Biochemist: The target is an antibiotic biosynthesis monooxygenase from Devosia sp.: MRFINIWFKCRPGEAEQLLAIFRPMLPWIRARDGVLYFEPSLRDAEPDTVLVSECFASDAAHAAMWATPEFRRVGDALDRLVISRRVDVHHADTVLTDMRGDDPPDAGTGRLPPQTPADPP

The starting binder is a nanobody, numbered sequentially along its chain: QVQLQESGGGLVQPGGSLRLSCAASGFTFSDYYMRWYRQAPGEEREFVAFISYDGSVTNYADSVKGRFTISRDNGKNTLYLQMNSLKPEDTAVYFCVAENEGRPSSWGQGTQVTVSS

Here is the predicted structure of the unmutated complex.
């Protein structure tokens, strides 16, 4: 699996415009073969930063999405707004899903929320 | 610093062939997706072809499918575009582009391809 966190920095007041580039594309992105999750979010403590957390079943699945004209248009639109980016790429063999609460056991979609800190005791 | 230099452009008759090269330096070439774009006078830049890190995934604009072949040699840090059955509509400046998640796209200077009788 290819797991990616990208911090997109934009000019002050442009974070919602940056997020709006992704929003209409999310159904298409999430429907690509081998996309396990793709989750853009605003960062409350860093208002000019959009965090995108992504997970792909393989490097080939990631490349297949990047090869499309649809995702290229997303990249071109981002390049007009983004002033810098930080990218962390990890490869992992497994994903462990920990569901807290009373959810039924048949909810095995493998979808995880963006990484959150552990609740304090 | 990413550096990209295209070569192999020129004047060719319709139906002819050209092979473009893009020499890469200043980075680990095999960590980058590569693309070819083209721009005709007065037009916006148009996607031509894409190739993944190891060459296992390729994609083409519909206008060039079956005529153009993208390839790469990671041992020589070089990207290629084999262009066959050239048409006057293929006349443009051709650019190679290097990209990955960690950096903005990096563009070459371009090489002119002219298809004319």
């Amino acid at each position: 699996m290819r797991f990616i966190n990208i911090w997109f920095k934009c000019r002050p007041g442009e974070a919602e415009q940056l997020l709006a580039i992704f929003r209409p594309m999310l159904p298409w992105i999430r429907a690509r073969d081998g996309v396990l999750y793709f989750e853009p979010s605003l960062r409350d403590a860093e208002p000019d930063t959009v965090l995108v957390s992504e997970c792909f079943a393989s490097d080939a699945a990631h490349a297949a999405m990047w090869a499309t004209p649809e995702f290229r248009r997303v990249g071109d639109a981002l390049d007009r707004l983004v002033i810098s980016r930080r990218v962390d790429v990890h490869h992992a063999d497994t994903v462990l899903t920990d569901m807290r609460g009373d959810d039924p056991p048949d909810a095995g979609t493998g979808r995880l929320p963006p990484q959150t800190p552990a609740d304090p005791p | 610093q990413v550096q990209l230099q295209e070569s192999g452009g020129g004047l060719v008759q319709p139906g002819g062939s050209l092979r473009l090269s893009c020499a890469a330096s200043g980075f680990t070439f095999s960590d980058y997706y590569m693309r070819w774009y083209r721009q005709a006078p007065g037009e916006e830049r148009e996607f031509v072809a894409f190739i993944s890190y190891d060459g296992s995934v390729t994609n083409y604009a519909d206008s060039v499918k079956g005529r153009f072949t993208i390839s790469r040699d990671n041992g020589k840090n070089t990207l290629y575009l084999q262009m066959n059955s050239l048409k006057p509509e293929d006349t443009a400046v051709y650019f190679c582009v290097a990209e990955n998640e960690g950096r903005p796209s990096s563009w070459g200077q371009g090489t002119q391809v002219t298809v004319s009788s």

Where do they meet?

Structural biologist: The target presents helical residues, including H62, A63, W66, A67, R72, D76 and D79, beside strand residues such as R2, I4, I6, F8, E54, R85 and V87. Every structure and outcome here is a computational estimate rather than a measurement.

Biochemist: Binder F50, in CDR2, rests against target W66 and A67. What would you expect from F50S?

Structural biologist: Expect much weaker binding, with no reliable pose. Serine is probably too small and polar to cover that hydrophobic patch.

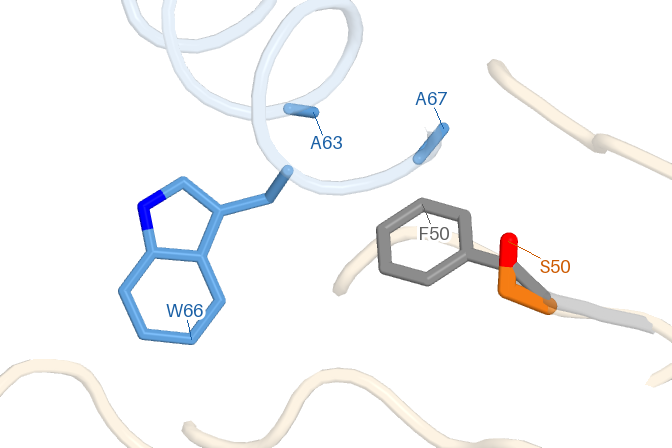
F50S overlaid on the earlier pose near target A63, W66 and A67, with the old side chain gray, the new orange and the target blue. Throughout, dashed lines are the polar contacts of just the one model drawn; only those that persist from model to model count as bonds in the text.

Biochemist: Binder Y33, in CDR1, lies against target H62, A63 and W66, hydrogen-bonding to H62 and the A63 backbone. In CDR3, E101 salt-bridges target R2, hydrogen-bonds to H62 and touches I4, I6, W66 and V87. Gain, loss or no change from Y33L/E101D?

Structural biologist: A predicted loss, and the pose is uncertain. Leucine cannot make tyrosine's hydrogen bonds and aspartate has less reach, so either could contribute.

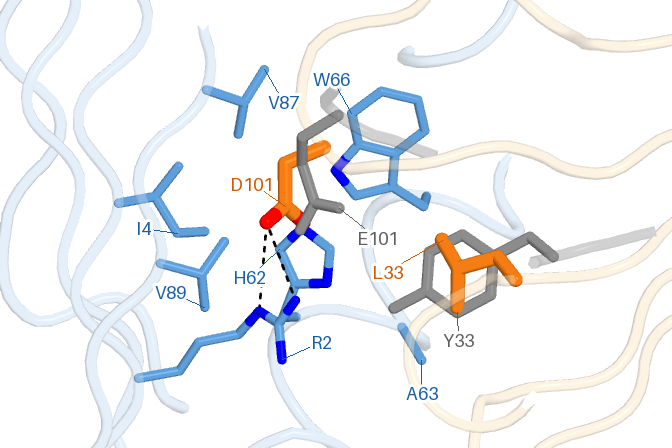
Y33L/E101D near target R2, H62 and W66.

Biochemist: In CDR3, E99 contacts target W66, which N100 only grazes. Does E99F/N100L improve or worsen binding?

Structural biologist: It is predicted to worsen it. No dependable pose emerges, though the added bulk may disturb the loop.

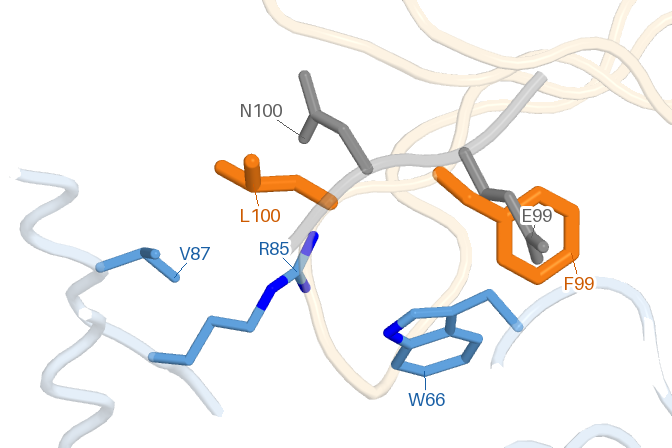
E99F/N100L near target W66, R85 and V87.

Biochemist: Back to F50, on target W66 and A67, and E101, paired with target R2. Is F50I/E101A likely to strengthen binding?

Structural biologist: No, it probably weakens it greatly, leaving the placement unresolved. An aromatic face and a negative charge vanish together, so their costs are inseparable.

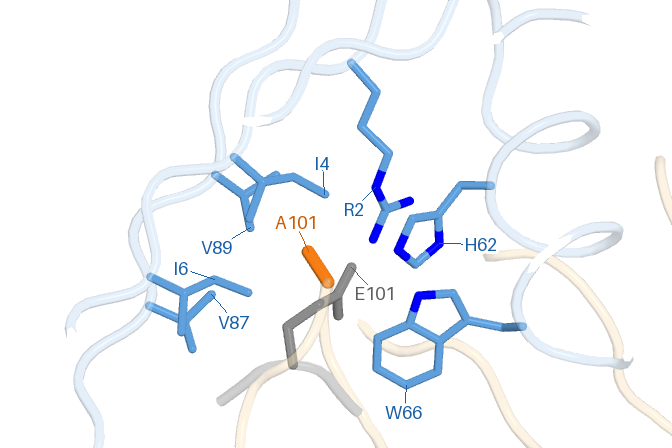
E101A near target R2, I4 and H62.

Biochemist: Binder S105, in CDR3, has no steady partner, while E101 has that R2 salt bridge. Tell me what E101D/S105K does to affinity.

Structural biologist: It raises predicted affinity, and this becomes the parent sequence. D101 keeps its bonds to target R2 and H62, though it sits near the like-charged E54. K105 forms salt bridges with target D76 and D79. Those plausibly help, but neither replacement is tested alone.

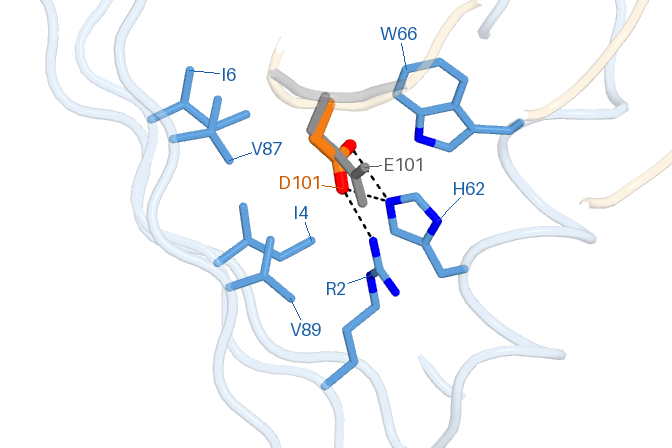
E101D near target R2, I4, H62 and V87.

Biochemist: Binder R103, in CDR3, just brushes target R85. Tag the R103Y variant: better, worse or tie.

Structural biologist: A predicted tie, so the parent sequence stays. Tyrosine also only brushes R85, apparently finding little to grip, and binder N59 stops packing against target A67.

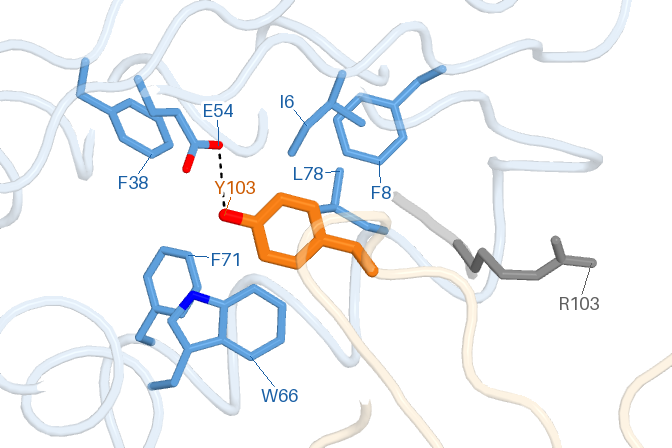
R103Y near target F8, E54 and W66, with the earlier binder overlaid on the new pose.

Biochemist: Binder R35, in CDR1, hydrogen-bonds to the target W66 backbone and leans on R72 despite their like charges. F50 covers W66 and A67. What would you expect from R35G/F50G?

Structural biologist: Expect far weaker binding and no trustworthy pose. Removing both side chains presumably strips away much of the surface that meets the helices.

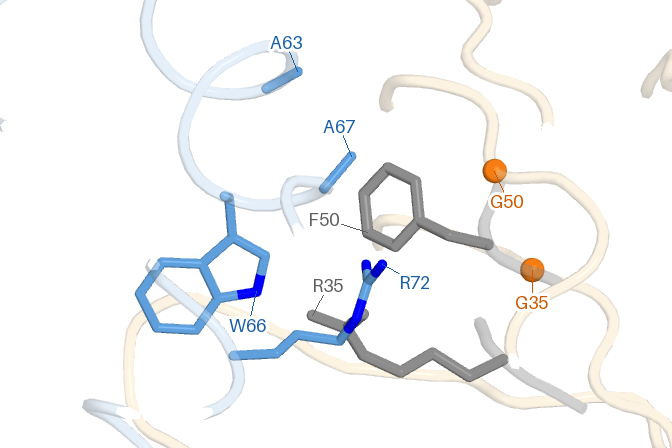
R35G/F50G near target W66, A67 and R72.

Biochemist: R35K alone keeps the charge at that W66 and R72 contact. Gain, loss or no change?

Structural biologist: A computed loss. Lysine drops the backbone hydrogen bond and hardly reaches target R72. Arginine's longer, flat-ended side chain seems to offer more than charge.

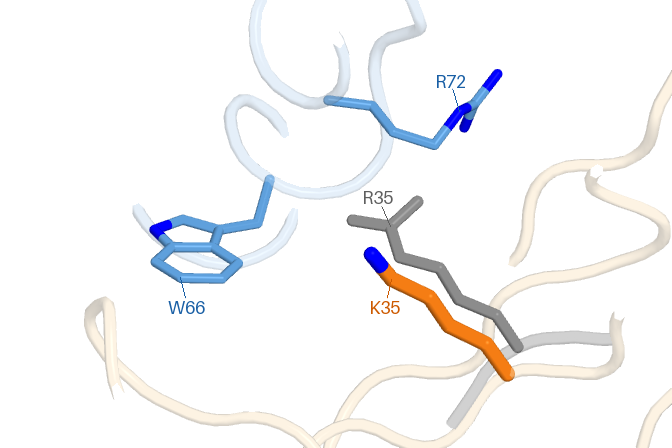
R35K near target W66 and R72.

Biochemist: Y33 and F50 both touch target W66, with Y33 also bonded to H62 and A63. Can you tell me whether Y33W/F50L improves or worsens binding?

Structural biologist: It worsens predicted binding sharply, with no settled pose. Tryptophan lacks the hydroxyl and leucine the ring, and either may spoil the fit.

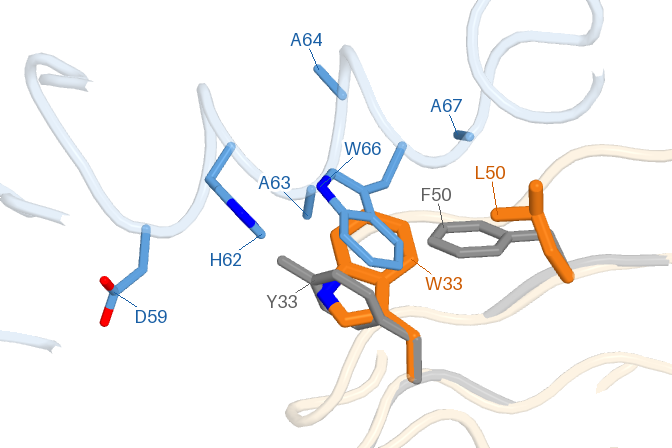
Y33W/F50L overlaid on the earlier pose near target H62, W66 and A67.

Biochemist: E99 touches target W66, and K105 pairs with D76 and D79. Is E99F/K105R likely to strengthen binding?

Structural biologist: No, it probably weakens it greatly, and the pose is unclear. Arginine preserves the charge and both F99 variants lose, so I suspect the phenylalanine, though it never appears alone.

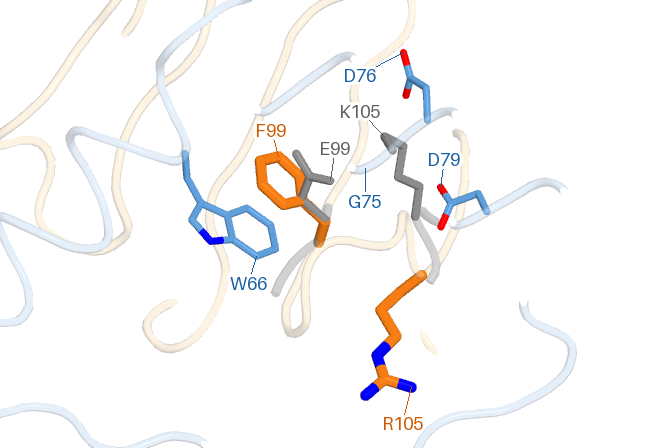
E99F/K105R overlaid on the earlier pose near target W66, D76 and D79.

Biochemist: Binder P104, in CDR3, only skims target R85. Tell me what P104G does to affinity.

Structural biologist: It raises computed affinity and joins the parent sequence. Glycine itself adds no contact, but the binder's G102 backbone now hydrogen-bonds to target R85, R103 packs against W66, and D101 reaches V89 while losing its H62 bond and leaving E54. Removing proline's constraint probably lets the loop settle differently.

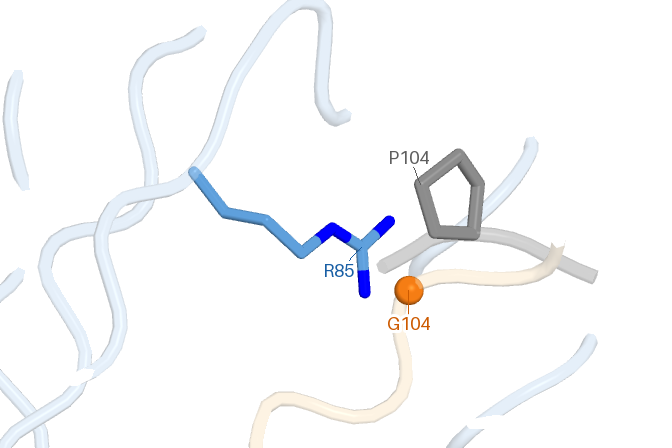
P104G beside target R85.

Biochemist: Now G102 and R103 both bond to target R85 through their backbones. R103 also touches target W66, F71 and G75 and hydrogen-bonds to the F71 backbone. Better, worse or tie for G102D/R103Y?

Structural biologist: A tie in the predictions, so neither is kept. D102 lies against target R85 and V87. Y103 nestles among target I6, F8, F22, W66, F71 and L78 and hydrogen-bonds to E54, while binder Y37 loses a bond to target D76. The contacts don't explain why so much packing brings no gain.

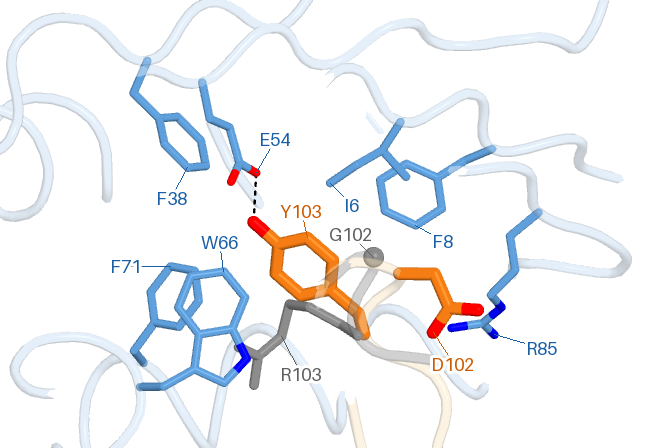
G102D/R103Y near target F8, E54, W66 and R85.

Biochemist: E99 now scarcely touches target W66, while R103 lies against W66, F71 and G75. What would you expect from E99I/R103Y?

Structural biologist: Expect stronger binding, and both enter the parent sequence. I99 packs against target W66. Y103 occupies the pocket of I6, F8, W66, F71 and L78, bonding to E54. Binder R35 trades its W66 bond for packing on R72. Nonpolar side chains plausibly suit this surface, though Y103's earlier ties suggest it may need I99.

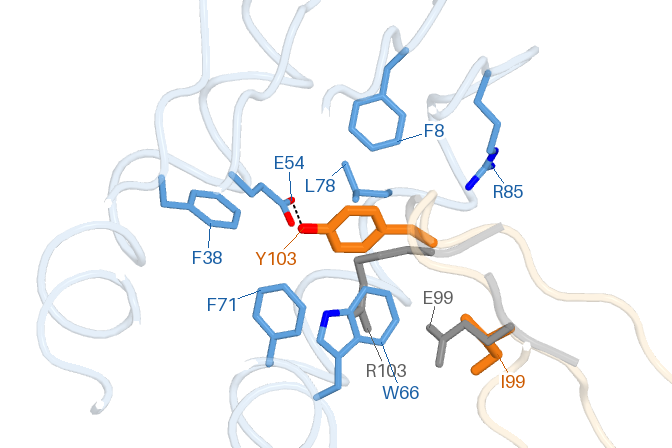
E99I/R103Y near target F8, E54, W66 and L78.

Biochemist: G102 has its backbone bond to target R85, and K105 its salt bridges to D76 and D79. Gain, loss or no change from G102N/K105Q?

Structural biologist: A large predicted loss. N102 keeps the bond and touches target R85 and V87, but Q105 manages only a hydrogen bond to D76. Since a similar side chain at 102 appears in a tie, the missing charge is the likelier cause.

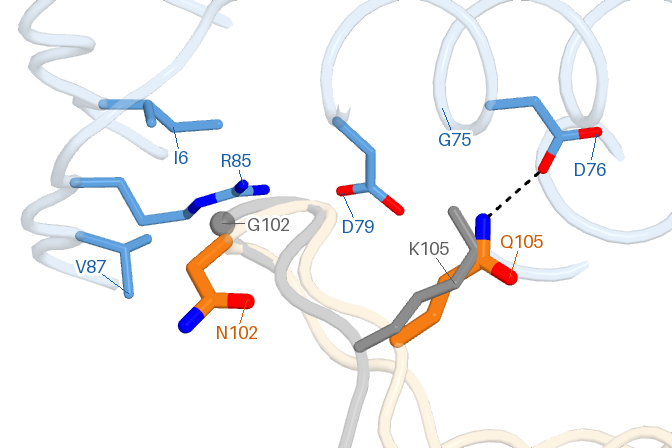
G102N/K105Q near target D76, D79, R85 and V87.

Biochemist: Y33 still bonds to target H62 and A63, and I99 rests on W66. Does Y33W/I99L improve or worsen binding?

Structural biologist: It worsens modelled binding greatly. W33 packs in the same place without either hydrogen bond, L99 has no steady contact, and binder Y53 shifts from target R2 to D59. Both the hydroxyl and isoleucine's shape may matter.

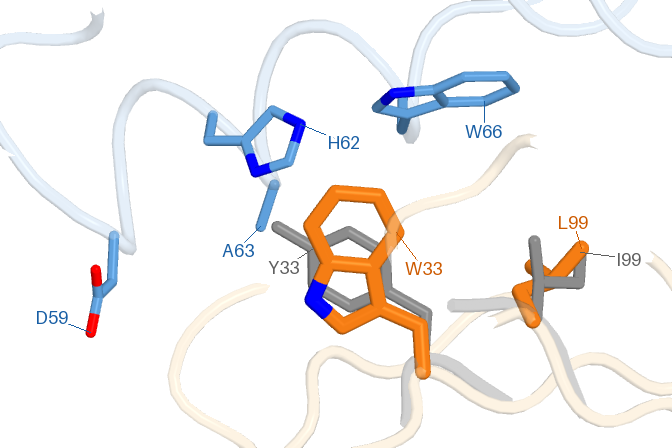
Y33W/I99L near target H62, A63 and W66.

Biochemist: Binder Y53, in CDR2, leans on target R2. Is Y53W likely to strengthen binding?

Structural biologist: No, it is probably neutral, so Y53 stays. Tryptophan lies against target D59 instead, seemingly exchanging one contact for a comparable one.

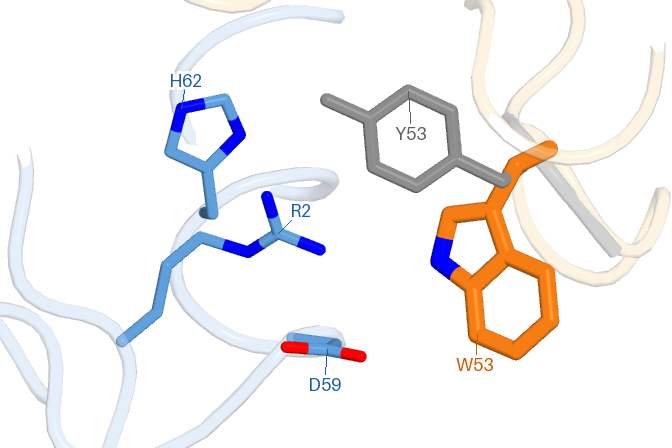
Y53W near target R2, D59 and H62.

Biochemist: Which design comes out best overall?

Structural biologist: The one carrying E99I/E101D/R103Y/P104G/S105K, predicted to bind far better than the start, with a confidently modelled interface: QVQLQESGGGLVQPGGSLRLSCAASGFTFSDYYMRWYRQAPGEEREFVAFISYDGSVTNYADSVKGRFTISRDNGKNTLYLQMNSLKPEDTAVYFCVAINDGYGKSWGQGTQVTVSS

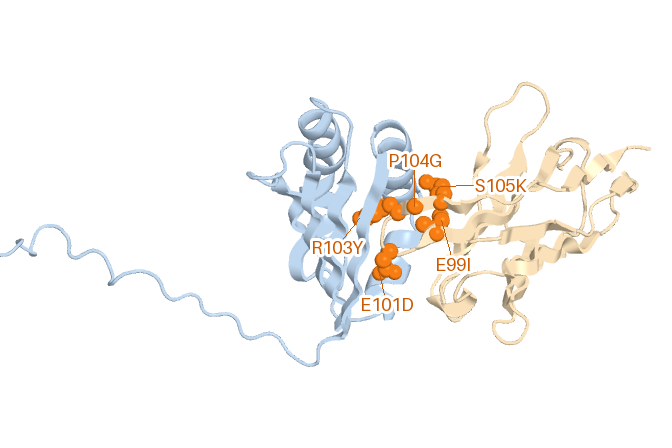
The final complex, target pale blue and binder pale orange, with changed side chains as orange spheres.

Biochemist: So what does this target want from a binder?

Structural biologist: The predictions favor surrounding target W66 with binder F50, Y33, I99 and Y103. Tyrosine suits 33, bonding to target H62 and A63, and 103, where it enters the hydrophobic pocket and bonds to E54 when glycine is at 104. They also favor an acid at 101 for target R2, lysine at 105 for D76 and D79, and arginine at 35 against R72. Position 53 accepts tyrosine or tryptophan.

They disfavor serine at 50 and lysine at 35. From paired replacements, and so less certainly, avoid other nonaromatic residues at 50, leucine or tryptophan at 33, phenylalanine or leucine at 99, and losing the charge at 101 or 105.